Designing a minibinder against a bacterial phosphatase-family protein

The target is a bacterial phosphatidic acid phosphatase type 2/haloperoxidase domain-containing protein.

Target sequence: MRQAIIALLLVGCWLPAQTAQAASDVEVAGDILQVLIPSIGFGATLYLDDDQGRDQFLQSFASTVVITQVLKYSINRERPNGGSQSFPSGHTSAAFQGAAFIHARFGLSYAIPAYIGAAFVGYSRVESNKHYNSDVFAGALIGSLSAFYFSDPYNGISMQPKASQSGYGAQLSVAW

Starting binder sequence: MKEEFKKFMNLMVFQLISSDDVVEVEVYEDEDTLEYYFKTKSGVTIIAYFDDKDRSYTVTYYA

The predicted pose of the binder on its target:
Amino acid sequence: MRQAIIALLLVGCWLPAQTAQAASDVEVAGDILQVLIPSIGFGATLYLDDDQGRDQFLQSFASTVVITQVLKYSINRERPNGGSQSFPSGHTSAAFQGAAFIHARFGLSYAIPAYIGAAFVGYSRVESNKHYNSDVFAGALIGSLSAFYFSDPYNGISMQPKASQSGYGAQLSVAW
Amino acid sequence: MKEEFKKFMNLMVFQLISSDDVVEVEVYEDEDTLEYYFKTKSGVTIIAYFDDKDRSYTVTYYA
Repeated sequence: MRQAIIALLLVGCWLPAQTAQAASDVEVAGDILQVLIPSIGFGATLYLDDDQGRDQFLQSFASTVVITQVLKYSINRERPNGGSQSFPSGHTSAAFQGAAFIHARFGLSYAIPAYIGAAFVGYSRVESNKHYNSDVFAGALIGSLSAFYFSDPYNGISMQPKASQSGYGAQLSVAW
Repeated sequence: MKEEFKKFMNLMVFQLISSDDVVEVEVYEDEDTLEYYFKTKSGVTIIAYFDDKDRSYTVTYYA
């Protein structure tokens, strides 16, 4: 009788806590990745001293944010959890902008891990009852299309003073 | 580069606030440094740090 009562209490407490913990862990990972993925894209332009790519990143990220926010305000879709401004997903649009920027600027091989992470961000929003699948798909399109619209492949010739982690200099960069 | 980092982070902050995803945002700026501190409703702390003098860019996560 005592062990059966303990098992029932543990199952009851564990079920709500397990569900909340699993959704919380997925939501936490989504929150991290939606910042991390664009941050990697931006950071790559710093590491490579890619002034053109940094401008393209900023143009695409700004466009992603503006389009996402205009649509959120204009459509004001009710979320699965009862909140507002469901369409489109901001987490998803930011994550896919970062992944698609890496793809458009630096190539698909570098972008594959970022796309996997961005897809997980979209999943995390649905799993957390923050967005519908259609919100996530639209967010992915906005971020990806903005990135490809503004970004060119990393190539060309440049002459510029190098302000790198190692100090002062001039760098001739050739890409073809 | 500090100004470009600032533009990027301001856009990120704007989207996070508009999505009602943050409970706290703090910005610390000095001559050569810029730090953004976020705390999300899910309990994540994110610190994005740019140091022009040391030529460093870091993003740190605590959950």

Every structure and outcome here is a computed prediction, with no experimental confirmation.

1. How would you classify isoleucine in place of the binder's Asp21, with phenylalanine in place of Val59: enhancing, neutral or detrimental? Neutral for predicted affinity, so the starting design remains the current lead. Ile21 still touches target His91 but gives up a salt bridge to Arg125, while the larger Phe59 reaches target Ile32, Val35 and Leu36. The loss and gain may cancel.

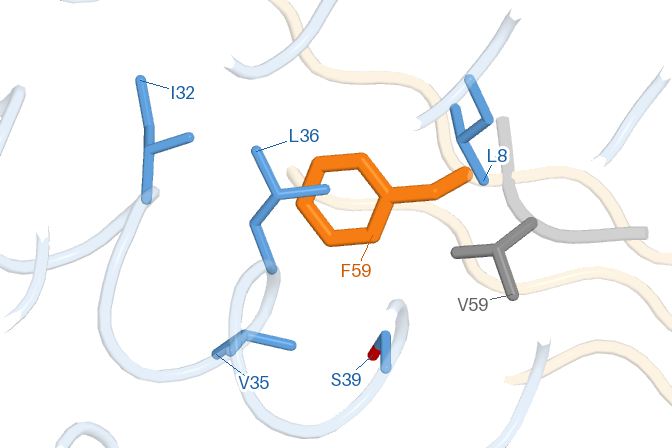
Phenylalanine in place of Val59 near target Ile32, Val35 and Leu36, with the old side chain gray, the new one orange and target residues blue. Each close-up shows one of several predicted models, with close polar atoms joined by dashes; the text goes by what most predictions agree on, which may be fewer bonds.

2. Hypothetically, would isoleucine in place of both Glu4 and Val44 make this binder worse at binding the target or better? Worse, by prediction. Ile44, on the binder's third strand, keeps valine's contacts with target Val28 and Ile32. On the helix, Ile4 retains target Phe42 but loses Leu58 and the salt bridge to Arg54, making it the likelier cause.

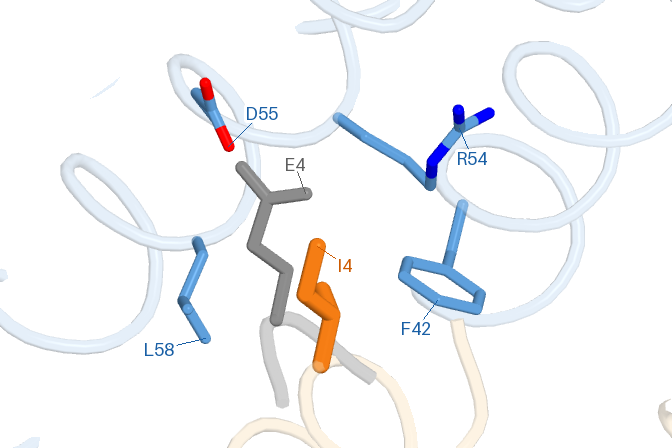
Isoleucine in place of Glu4 near target Phe42, Arg54 and Leu58.

3. Does threonine in place of Met1, with leucine in place of Phe14, leave binding intact? No, predicted binding is greatly impaired. Leu14 still meets target Val65 and Gln69, but the short Thr1 only grazes target Leu46 and Arg54, where methionine rests. Binder Asp21 also loses its salt bridge, and this round cannot apportion the damage.

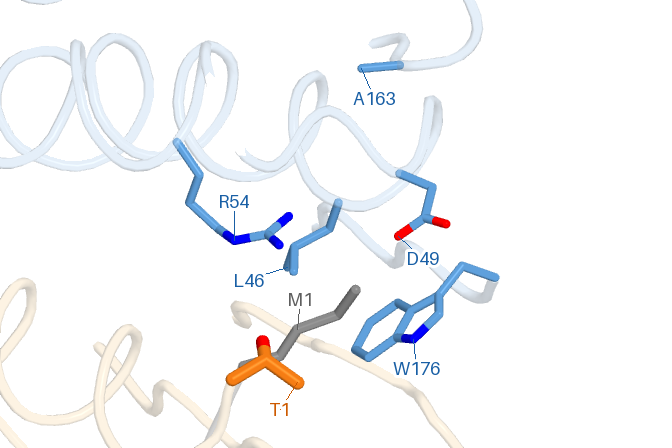
Threonine in place of Met1 near target Leu46 and Arg54.

4. Is aspartate in place of Glu4, with isoleucine in place of Met12, tolerated without loss of affinity? Yes, predicted affinity is about unchanged, and neither is kept. Along the helix, Ile12 holds target Val35 and Phe61 but lets go of Pro38. Asp4 preserves the salt bridge to target Arg54 despite lying near the like-charged Asp55, suggesting that charge matters more here than length.

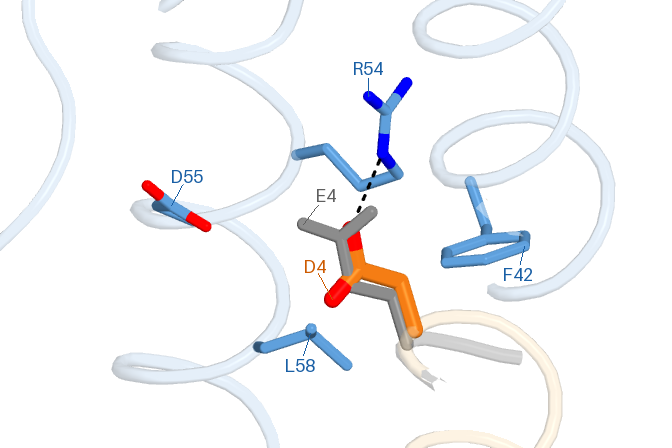
Aspartate in place of Glu4 near target Arg54 and Asp55.

5. Is threonine in place of Ile46, with phenylalanine in place of Tyr57, enhancing, neutral or detrimental? The prediction is neutral, and the current lead stays. Thr46 largely withdraws from target Val35, which binder Phe38 now meets. The new ring on the fourth strand still covers target Ser39, Phe42, Gly43 and Leu46, so tyrosine's hydrogen bond to the Ser39 backbone seems dispensable.

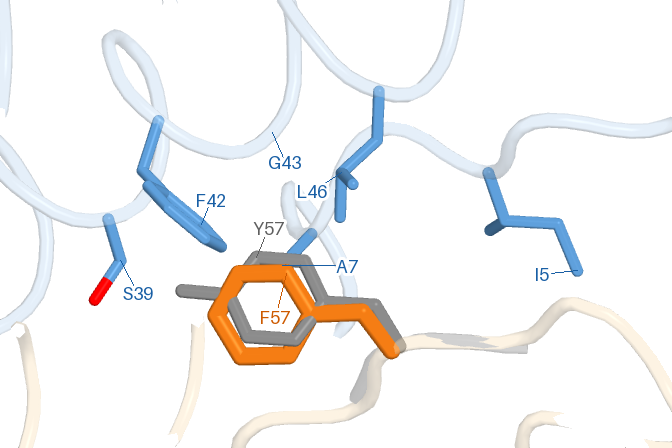
Phenylalanine in place of Tyr57 near target Ser39, Phe42, Gly43 and Leu46.

6. Would lysine in place of Ile46, with valine in place of Tyr57, weaken or strengthen the binder's hold on the target? Weaken it, as modelled. Lys46 finds no lasting partner, Val57 reaches only target Leu46, and the binder shifts. Beside the previous round, this suggests a cost to removing the ring, putting a charge by target Val35, or both.

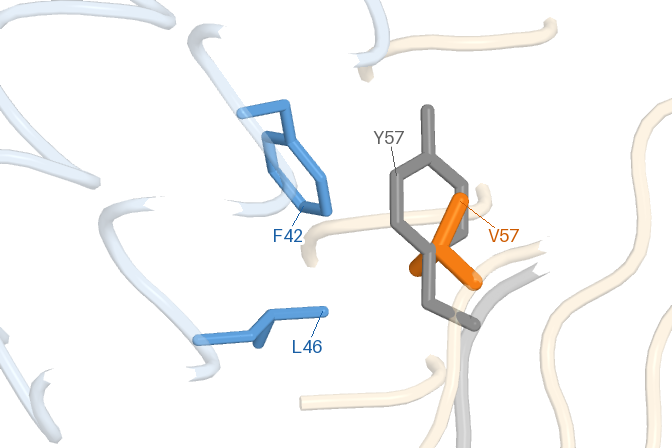
Valine in place of Tyr57 near target Phe42 and Leu46.

7. Does asparagine in place of Gln15 leave binding intact? Yes, predicted binding is essentially untouched, and the replacement is set aside. From the helix, the shorter amide still contacts target Val65 and hydrogen-bonds to the Gly90 backbone. An added hydrogen bond to target Gln69 brings no evident benefit.

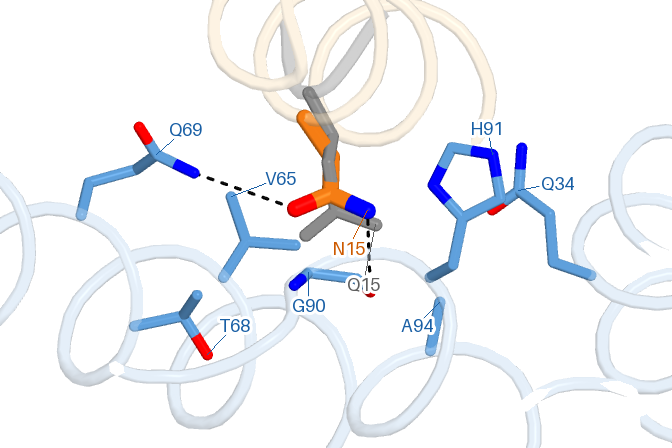
Asparagine in place of Gln15 near target Val65, Gln69 and Gly90.

8. Is aspartate in place of Met1 tolerated? No, predicted affinity falls. Asp1 forms a salt bridge with target Arg54 but forfeits methionine's packing against that residue and Leu46. Together with the threonine result, this suggests that the binder's first position benefits from a long, nonpolar side chain.

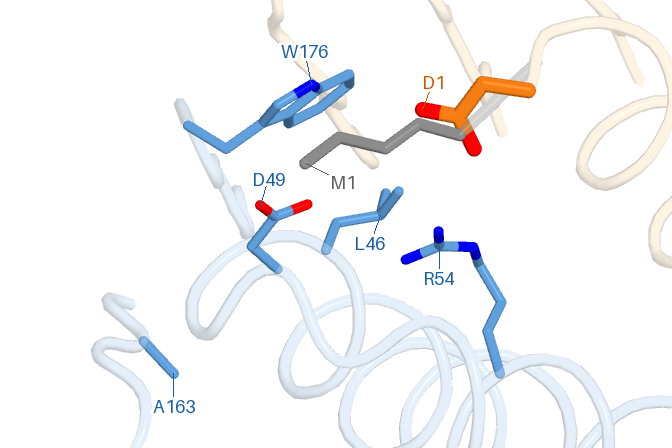
Aspartate in place of Met1 near target Leu46 and Arg54.

9. How would you classify glutamate in place of Phe8, with methionine in place of Gln15? Strongly detrimental to predicted binding. The binder can no longer be placed reliably, so only the old contacts guide us. Phe8 nestles among target Pro38, Ser39, Phe42, Phe57 and Phe61, a largely oily patch where a charge is probably costly. Methionine also lacks glutamine's hydrogen-bonding amide, which may contribute.

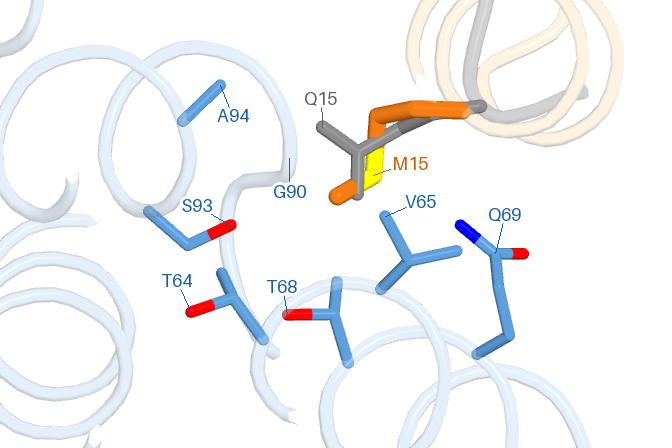
Methionine in place of Gln15 near target Val65, Gln69 and Gly90.

10. Would tryptophan in place of Val44 leave this binder worse at holding the target, or better? Worse, according to the prediction. The large ring keeps target Val28 and Ile32 and adds Tyr168 and Gly169. Elsewhere on the binder, Gln15 gains hydrogen bonds while Tyr57 loses its own. These contacts do not readily explain the decline.

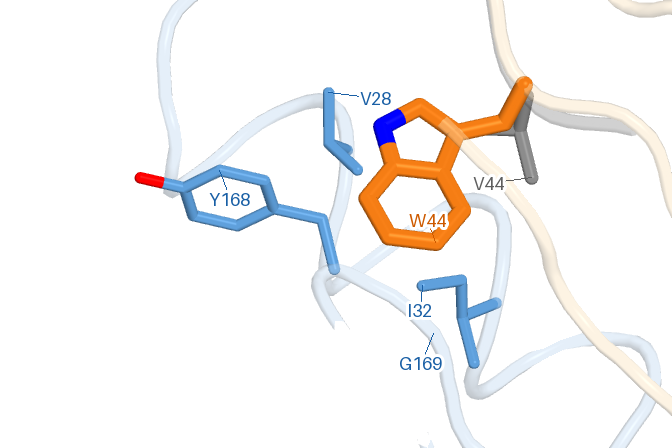
Tryptophan in place of Val44 near target Val28, Ile32, Tyr168 and Gly169.

11. Does leucine in place of Glu4 leave binding intact? No, it impairs predicted binding. Leucine lies against target Arg54 and Leu58 but loses Phe42 and cannot form the salt bridge, and binder Tyr57 again loses its hydrogen bond. Since aspartate is tolerated, this lone replacement strengthens the case for an acid at position 4.

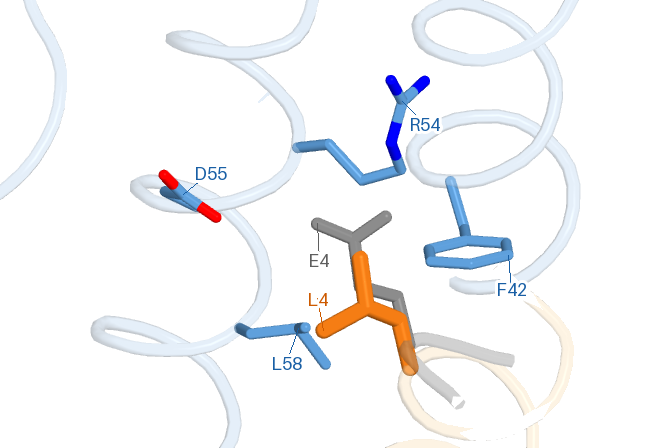
Leucine in place of Glu4 near target Phe42, Arg54 and Leu58.

12. Is phenylalanine in place of Gln15, with serine in place of Arg55, tolerated? Yes, with computed affinity about the same, so the current lead stands. Neither side chain at binder position 55 steadily engages the target. Phe15 trades the hydrogen bond to target Gly90 for broader contact with Thr68, Gln69 and Ala94, while its helix neighbours lose some contacts, perhaps an even exchange.

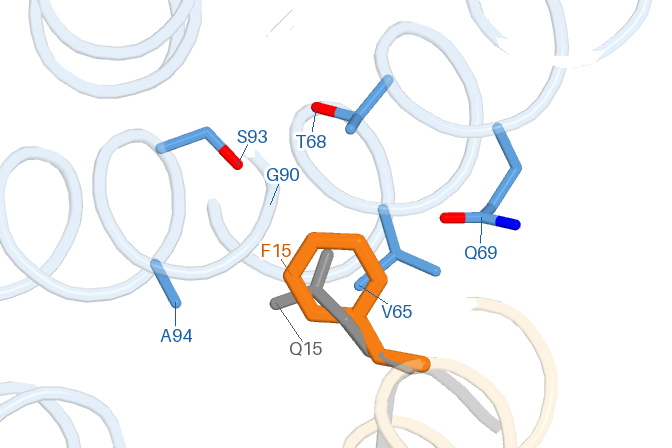
Phenylalanine in place of Gln15 near target Thr68, Gln69, Gly90 and Ala94.

13. Is glycine in place of Ser18, with glutamate in place of Ser19, enhancing, neutral or detrimental? Strongly enhancing for predicted affinity, and both replacements enter the current lead. Where Ser19 merely brushes target Arg79, Glu19 reaches from the helix to form salt bridges with target Lys72, Arg79 and Arg125, plus hydrogen bonds to His131 and the Gly90 backbone. Gly18 gives up serine's hydrogen bond to target Gln69. The binder shifts, its Gln15 now bonding to target Gln34 and the His91 backbone, and its Asp21 releasing target Arg125. A carboxylate in this basic pocket plausibly drives the gain, but glycine may help it settle, and neither replacement is tested alone.

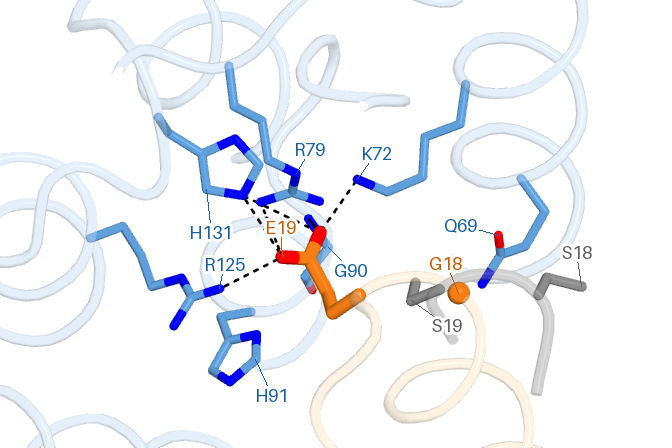
Glutamate in place of Ser19 and glycine in place of Ser18 near target Lys72, Arg79, Arg125 and His131.

14. Would phenylalanine in place of Glu4, with serine in place of Phe38, loosen or tighten the binder's grip on the target? The predicted grip is looser than the current lead's. Phe4 touches target Arg54 and Leu58 without a salt bridge, Ser38 on the second strand loses target Val35, and the binder moves. Either loss could matter, and the first echoes the earlier nonpolar replacements of Glu4.

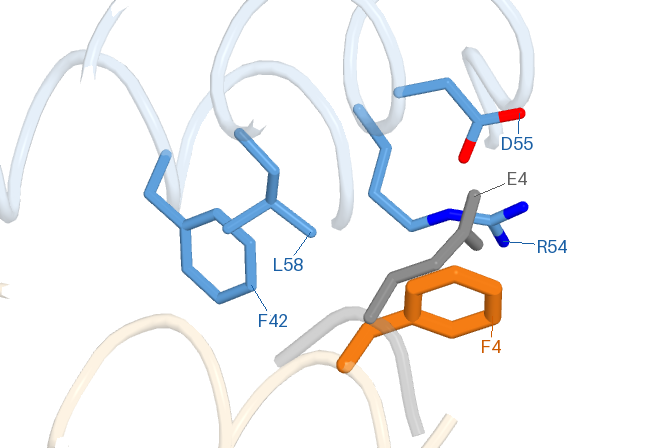
Phenylalanine in place of Glu4 near target Phe42, Arg54 and Leu58.

15. Does leucine in place of Glu4, with methionine in place of Phe8, leave binding intact? No, predicted binding suffers severely, and the complex is too uncertain to read new contacts. Leu4 is already unfavorable alone in the earlier lead. The larger fall here suggests that flexible methionine, though nonpolar, cannot stand in for a ring among the target's phenylalanines.

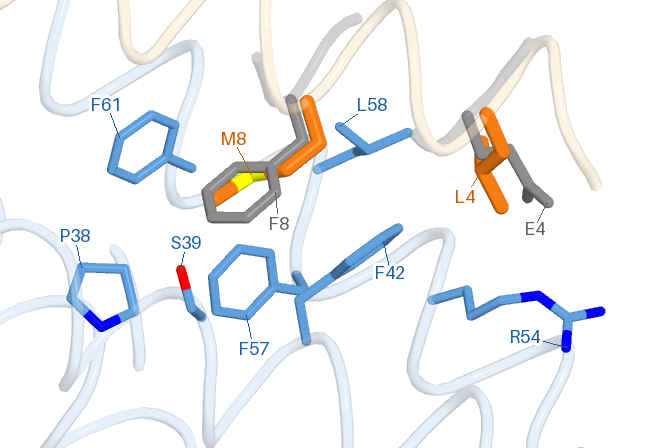
Methionine in place of Phe8 and leucine in place of Glu4 near target Phe42, Arg54, Phe57 and Phe61.

16. Is valine in place of Glu26, with methionine in place of Lys39, tolerated without loss of affinity? Yes, expected affinity hardly moves, and neither is carried forward. Glu26 only skims target Ile5, Ile6 and Ala7, while Lys39 and both new side chains have no consistent partner. These strand positions probably lie outside the working interface.

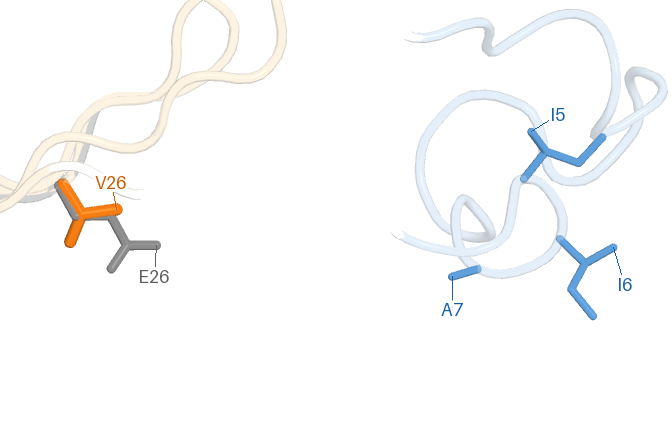
Valine in place of Glu26 near target Ile5, Ile6 and Ala7.

17. How would you classify isoleucine in place of Tyr28, with valine in place of Ser42? Detrimental to modelled affinity. Binder position 28 loses only glancing contacts near the target's N-terminus. In a binder loop, Val42 meets target Glu27, Val28 and Asp31 but lacks serine's hydrogen bond to Asp31. The binder shifts, and its Phe38 leaves target Val35. A nonpolar group against acids is a plausible cause, though not an isolated one.

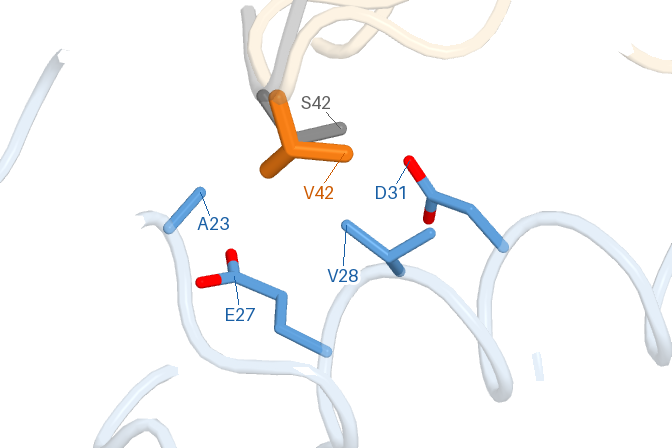
Valine in place of Ser42 near target Glu27, Val28 and Asp31.

18. Would phenylalanine in place of the binder's Tyr61 make this design worse at binding the target or better? Better, by prediction, and the replacement joins the current lead. Either ring, on the fourth strand, lies against target Ile32, Val35 and Leu36. Tyrosine's original hydrogen bond to the Leu36 backbone is already absent before this round, so shedding an unpaired hydroxyl may suit this nonpolar patch. Elsewhere, binder Glu19 gains a hydrogen bond to target His91, and binder Arg55 loses a salt bridge to target Asp49.

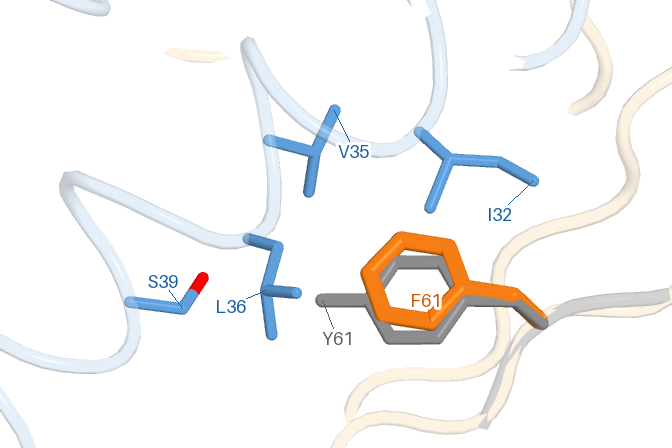
Phenylalanine in place of Tyr61 near target Ile32, Val35 and Leu36.

The best design overall carries Gly18, Glu19 and Phe61. Its interface is confidently modelled, and it is predicted to bind far better than the starting design.

Final binder sequence: MKEEFKKFMNLMVFQLIGEDDVVEVEVYEDEDTLEYYFKTKSGVTIIAYFDDKDRSYTVTFYA

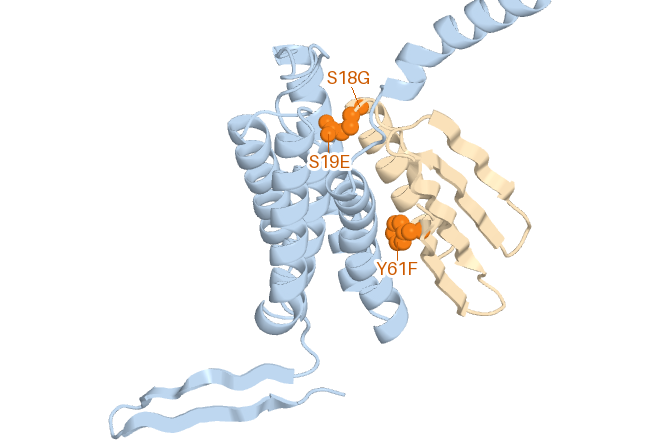
The whole final complex, with the target pale blue, the binder pale orange and side chains that differ from the start as orange spheres.

What, then, does this target want from a binder? The predictions favor acids facing its basic residues: glutamate at binder position 19, alongside Gly18, for target Lys72, Arg79 and Arg125, and glutamate or aspartate at position 4 for target Arg54. Along the target's nonpolar helix surfaces, they favor the binder's long Met1, aromatic rings at 8 and 57, a compact side chain at 44 and phenylalanine at 61. A small hydrogen-bond donor at 42 appears to suit target Asp31, while binder position 15 accepts either an amide or a ring.

The predictions argue against short polar residues at position 1, nonpolar ones at 4 and tryptophan at 44. On the less direct evidence of paired replacements, they also discourage removing the rings at 8 and 57 or the hydroxyl at 42.